Interviewer: The target is an archaeal protein of the UPF0147 superfamily. Its site is largely helical, and faces the strands of a 93-residue minibinder.

The target sequence: MADNKDLEEKIKQINGQMDMLINDTSVPKNVRGAISEAKEKLNSDGEYTIRVSSAIYNLDSVSNDINLPPQARTMIWGVLSLLESIKEGY

The starting binder: HIEISFVPMSEDTLVFSMVEETPDGRIENMAAVTKNSKGEYKIHFRARYAYKSGEVIKKRDVIQISKEEKDAIMKNENILMEYALAYQKKALQ

Backbone model:
């Protein structure tokens, strides 16, 4: 019960950060697309570990994009770290 | 040229990034302190050197820290930068 509430709060936080990035037009279109796919995977049906791993995979593929603004790059790394923190708890 | 960014994402999460343009390429160095679902406090590191030659060195690591160390970092974000700089030196030798 407490684990589910903590997990839901972290997913809500991550979703909010992803939405900020998806709506940030200074972020390249391919990166915004990968973040949107990661959000879809995270919020899909299925096992938490699979959903989180799929989201990490999508975000990791674009985290090195040379055209990322500094704040967006930092936020993407933060989202990756939050997702890894959920995965560690499974 | 060096760009530094800190992004606080919650009371338990602070993210640091640094990008340095060098004559030979680009260094990206990142550290994130956060709390996992088990209540453990961790620092996640990533360091990357992308050389103009096309060679890329990419390293990452995770360490566990105490709650006291996490609290110290949240009060003084420069501590997280020092962790990241030490990791960069080790990882990108």
């Amino acid at each position: 019960m407490a684990d589910n509430k903590d997990l839901e709060e972290k997913i809500k936080q991550i979703n909010g950060q992803m939405d900020m990035l998806i709506n940030d037009t200074s972020v390249p279109k391919n990166v915004r697309g990968a973040i949107s796919e990661a959000k879809e995977k995270l919020n899909s049906d299925g096992e938490y570990t699979i959903r989180v791993s799929s989201a990490i995979y999508n975000l990791d593929s674009v985290s090195n994009d040379i055209n990322l603004p500094p704040q967006a790059r930092t936020m993407i790394w933060g989202v990756l770290s939050l997702l890894e923190s959920i995965k560690e708890g499974y | 040229h060096i760009e530094i960014s800190f992004v606080p994402m919650s009371e338990d999460t602070l993210v640091f990034s640094m990008v340095e343009e060098t004559p030979d390429g680009r260094i990206e160095n990142m550290a994130a302190v956060t709390k996992n679902s088990k209540g453990e406090y961790k620092i996640h590191f990533r360091a990357r050197y992308a050389y103009k030659s096309g060679e890329v060195i990419k390293k990452r690591d995770v360490i566990q820290i105490s709650k006291e160390e996490k609290d110290a970092i949240m009060k003084n974000e420069n501590i997280l930068m020092e962790y990241a700089l030490a990791y960069q030196k080790k990882a990108l030798q």

How do they meet?

Designer: The binder's first two strands lie against target Thr74, Gly78 and Leu82, while later strands reach Trp77 and the acidic Asp60, Glu84 and Glu88. All structures and binding effects here are computed, not measured.

Interviewer: What does binder Asn36 to Met, on strand 3, do?

Designer: It is predicted to be tolerated, and the parent sequence, meaning the best so far, stays. Met keeps Asn's packing against target Ser85 but cannot replace its hydrogen bond to Glu88, which suggests that bond is dispensable.

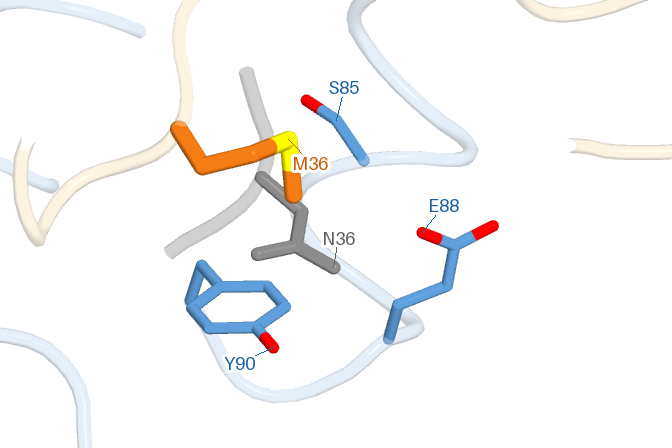
Binder Asn36 (gray) to Met (orange), with target Ser85, Glu88 and Tyr90 (blue). Here and below, any dashes link polar atoms that lie close in one sampled model; a bond that most other predictions lack is treated as absent in the text.

Interviewer: And Arg26 to Lys, on the same strand?

Designer: The predicted effect is neutral, so Arg stays. Lys gives up contact with target Ile66 and still places a positive charge beside target Arg73.

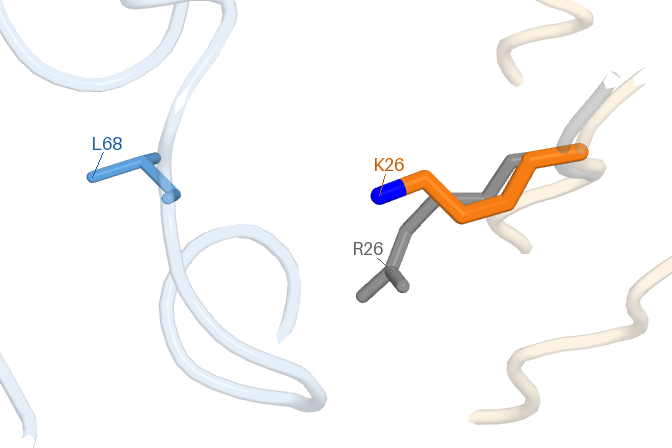
Arg26 to Lys near target Leu68, with the old binder overlaid on the new pose.

Interviewer: What about Ser37 to Leu, in a loop?

Designer: It outperforms the parent sequence in silico by a wide margin and is carried forward. Ser only grazes the target, whereas Leu nestles against its Ala2, Asp6, Leu7, Lys10 and Ile86. The larger, nonpolar side chain probably buries a patch that Ser leaves exposed.

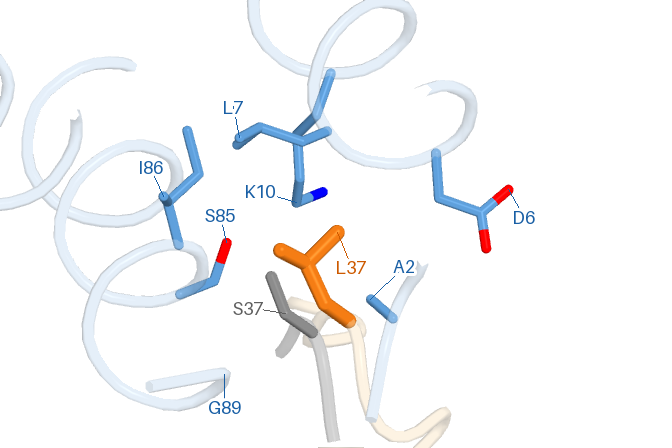
Ser37 to Leu, with target Ala2, Asp6, Leu7, Lys10 and Ile86.

Interviewer: How does Arg26 to Gln fare together with Phe45 to Leu, on strand 4?

Designer: The calculation disfavors the pair, and neither is kept. Gln removes the positive charge near target Arg73 but loosens contact with Ile66, and binder Ser17 loses its hydrogen bond to that arginine. Position 45 only brushes target Trp77 either way. Either edit could be responsible.

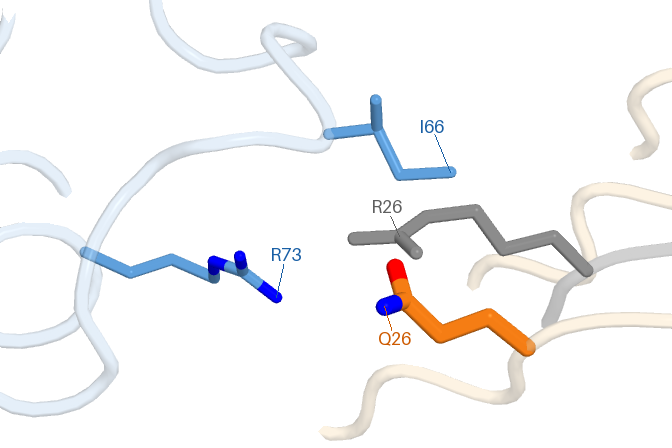
Arg26 to Gln, with target Ile66 and Arg73.

Interviewer: And the loop edit Ile65 to Val?

Designer: It comes out level in silico, so Ile remains. Neither side chain has a lasting contact with the target, and the loss of a salt bridge from binder Arg60 to target Asp60 carries no evident cost.

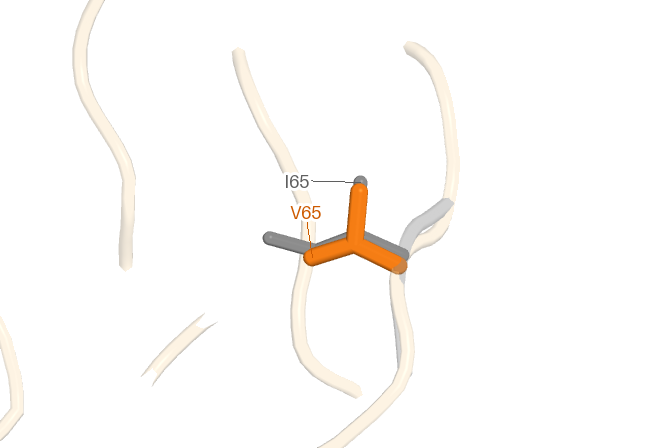
Ile65 to Val, with no target residue near enough to show.

Interviewer: What happens with Glu28 to Phe, on strand 3?

Designer: The predicted effect is negative, and Glu stays. Both residues merely skim target Asn64, so the ring may be left exposed with little to pack against. Binder Arg60 also loses its salt bridge, but that happens without penalty in the Val65 variant.

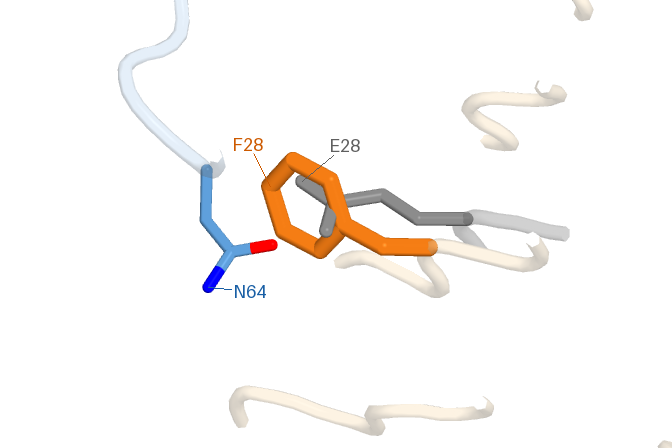
Glu28 to Phe, with target Asn64.

Interviewer: And Arg46 to Lys, on strand 4?

Designer: This is predicted to be advantageous and joins the parent sequence. Both residues rest on target Trp77 and hydrogen-bond to Ser63, but Lys trades a salt bridge with Asp60 for a hydrogen bond to Asn64. Binder His44 also gains a backbone hydrogen bond with target Trp77. The shorter side chain may fit better beside this polar target loop.

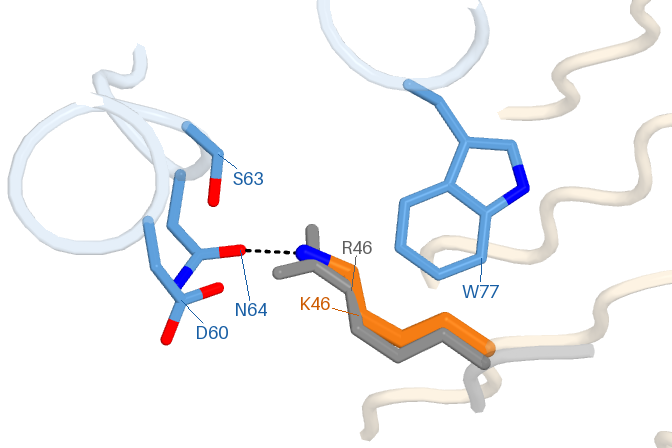
Arg46 to Lys, with target Asp60, Ser63, Asn64 and Trp77.

Interviewer: What does Thr13 to Phe do on strand 2?

Designer: It underperforms badly in silico and is dropped. Thr lightly touches target Gln13 and Leu82, while Phe presses against Gly78 and Leu82. Binder Met9 loses its own contact with that glycine, and binder His44 its backbone hydrogen bond, so the ring appears to crowd out existing interactions.

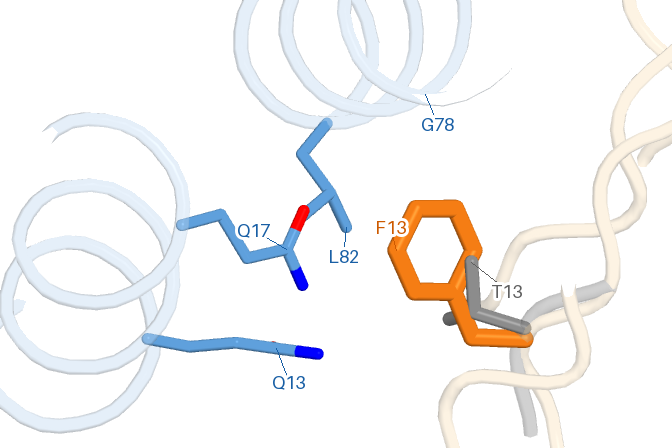
Thr13 to Phe, with target Gln13, Gln17, Gly78 and Leu82.

Interviewer: How about Ser5 to Lys, on strand 1, with Lys46 to Ala?

Designer: Together they are predicted to be very damaging, so neither is retained. Ser5 touches target Pro70 and hydrogen-bonds to Thr74, whereas Lys lies against Gln71 instead. Binder Ala46 still meets target Trp77 but cannot hydrogen-bond to Ser63 or Asn64. Both polar losses plausibly matter, though this variant cannot separate them.

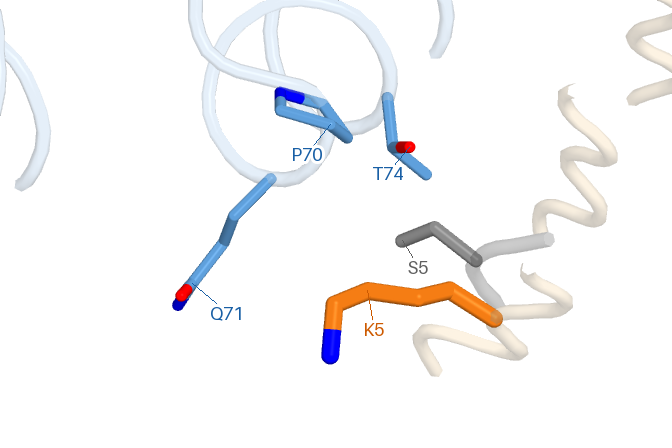
Ser5 to Lys, with target Pro70, Gln71 and Thr74.

Interviewer: And Lys35 to Met, on strand 3?

Designer: It is strongly disfavored by the calculation, and Lys stays. Lys35 has a backbone hydrogen bond with target Lys10, but the Met variant cannot be placed reliably on the target, so contacts do not explain the result.

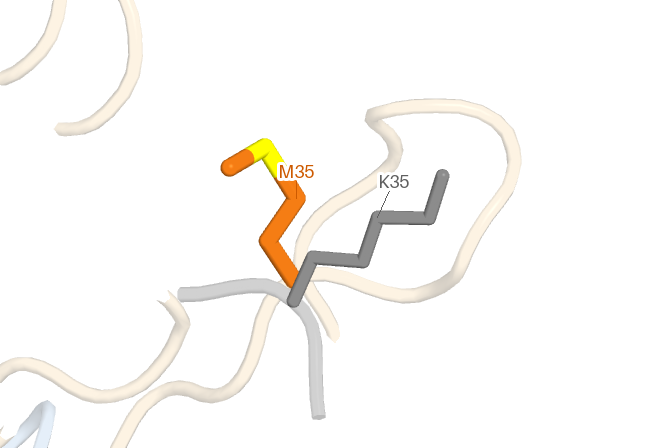
Lys35 to Met, overlaid on the earlier pose, with no target residue near enough to show.

Interviewer: What about Val15 to Ala, on strand 2, with Lys58 to Glu, on strand 5?

Designer: The predicted effect is positive, and both are carried forward. Val contacts target Thr74, Trp77 and Gly78, while Ala keeps only Thr74. Binder Glu58 just reaches target Asn64, where Lys has no stable contact, and binder Thr34 gains packing against target Leu82. A smaller residue at 15 may let the sheet settle against the helix, but the credit belongs to the pair.

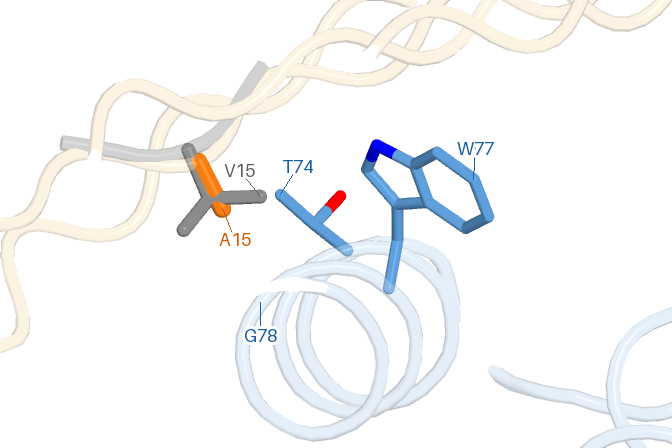
Val15 to Ala, with target Thr74, Trp77 and Gly78.

Interviewer: And at those same positions, Ala15 to Leu with Glu58 to Arg?

Designer: That variant greatly underperforms in silico and is set aside. Leu meets target Gly78 instead of Thr74, and Arg hydrogen-bonds to target Asn64. The binder shifts, and its Ser5 loses hold of target Pro70 and Thr74. Bulk at 15 is a plausible cause, although the charge reversal may contribute.

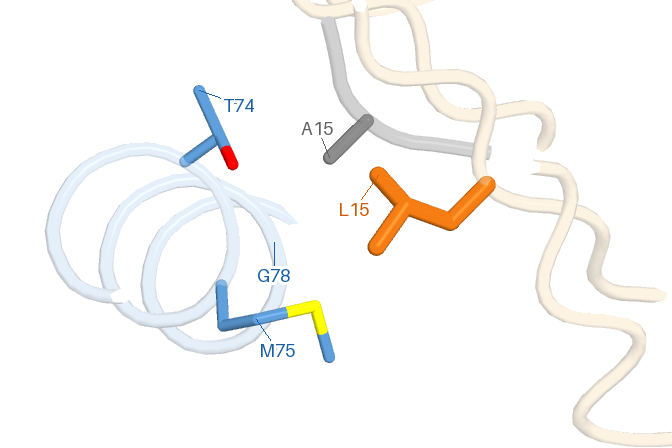
Ala15 to Leu, with target Thr74, Met75 and Gly78.

Interviewer: How does Val7 to Leu fare on strand 1?

Designer: It is predicted to be tolerated, without displacing Val. Leu keeps target Thr74 and exchanges Gln71 for Met75, apparently an even trade in packing.

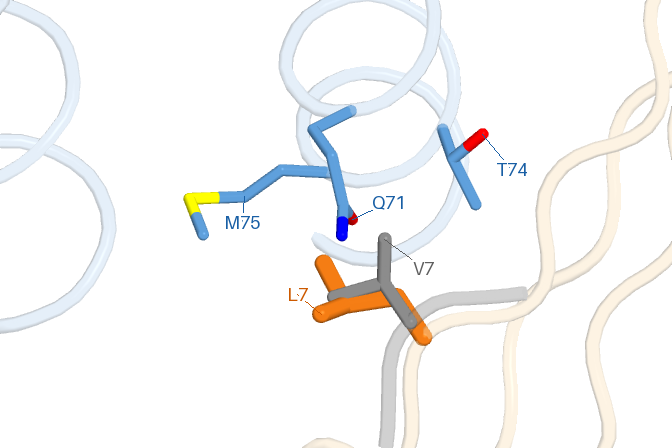
Val7 to Leu, with target Gln71, Thr74 and Met75.

Interviewer: And Met30 to Gln with His44 to Phe, on strands 3 and 4?

Designer: The calculation shows no real preference, so the parent sequence stands. Gln stays on target Trp77 and replaces Met's packing against Arg73 with a hydrogen bond to its backbone. Phe loses the histidine's hydrogen bond to target Glu88 but adds contact with Glu84 and Ser85. Gains and losses may cancel.

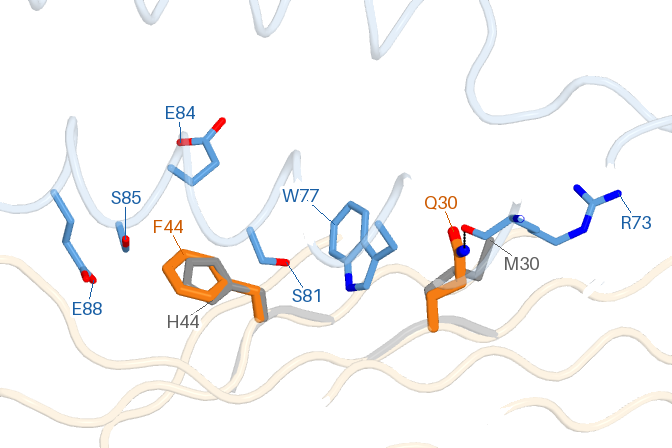
His44 to Phe and Met30 to Gln, with target Arg73, Trp77, Ser81, Glu84, Ser85 and Glu88.

Interviewer: What does Glu3 to Arg do on strand 1?

Designer: Its predicted effect is neutral, and Glu remains. Glu only skirts target Pro70 and Arg73, and Arg makes no persistent contact, so charge here seems to matter little.

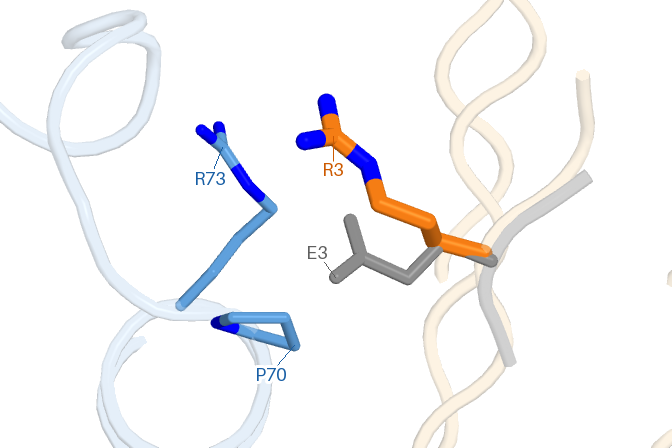
Glu3 to Arg, with target Pro70 and Arg73.

Interviewer: And His44 to Arg?

Designer: It roughly matches the parent sequence in silico, so His stays. Arg preserves the backbone hydrogen bond with target Trp77 and the contact with Ser81, adds Glu84, and turns the hydrogen bond to Glu88 into a salt bridge. Competition from water may limit what that charge pair is worth.

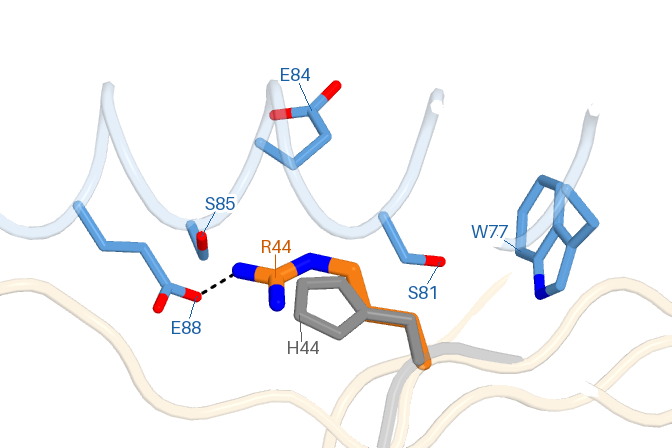
His44 to Arg, with target Trp77, Ser81, Glu84 and Glu88.

Interviewer: What about Ala32 to Met, on strand 3, with Glu58 to Lys?

Designer: The pair is predicted to be highly damaging and is not kept. Ala sits just within reach of the target helix, whereas Met pushes against its Gly78, Ser81 and Leu82, and binder Thr13, Ala15 and Thr34 each lose packing. Position 58 swaps a faint contact with target Asn64 for one with Asp60. Met may prop the surfaces apart, though its effect is not isolated.

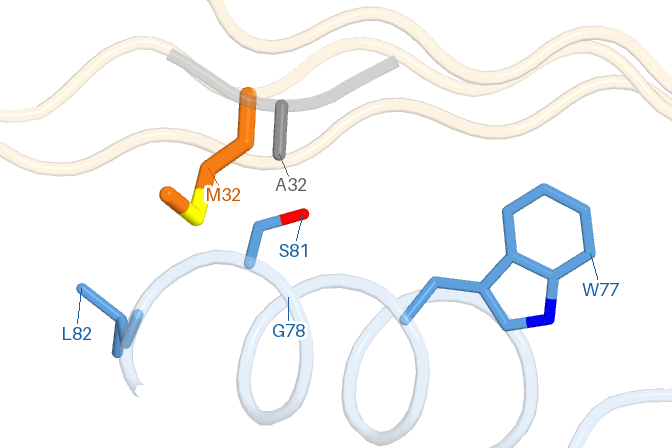
Ala32 to Met, with target Trp77, Gly78, Ser81 and Leu82.

Interviewer: Which design is best overall?

Designer: The one carrying Ser37 to Leu, Arg46 to Lys, Val15 to Ala and Lys58 to Glu. It far outperforms the start in silico, with a confidently predicted interface.

Its sequence: HIEISFVPMSEDTLAFSMVEETPDGRIENMAAVTKNLKGEYKIHFKARYAYKSGEVIEKRDVIQISKEEKDAIMKNENILMEYALAYQKKALQ

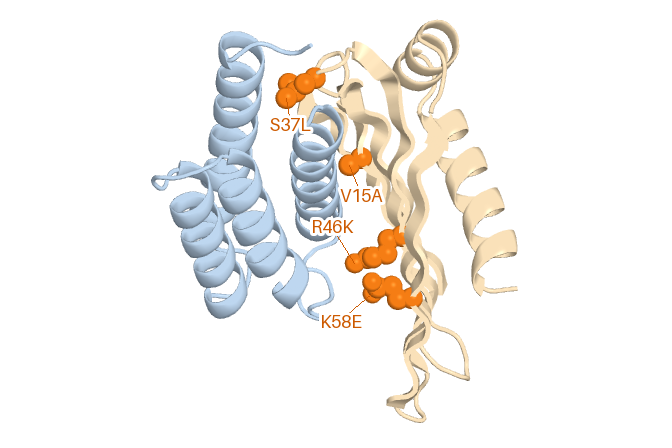
The final complex, with the target pale blue, the binder pale orange and the changed side chains as orange spheres.

Interviewer: So what does this target want from a binder?

Designer: The predictions favor a nonpolar Leu at binder position 37, against target Leu7 and Ile86, and Lys at 46, lying on target Trp77 and reaching Ser63 and Asn64. They favor keeping binder Lys35 and, on evidence from paired edits, a Ser at 5 that hydrogen-bonds to target Thr74. Binder position 7 accepts Val or Leu, and 44 accepts several large side chains.

Around target Gly78, they favor small binder residues: Thr13, Ala15 and Ala32. Glycine lets a sheet lie close, and every variant adding bulk at those positions fares much worse, although the edits at 15 and 32 come with loss of binder Glu58. The main thing to avoid is a large side chain that gains contacts of its own while displacing its neighbors from the helix.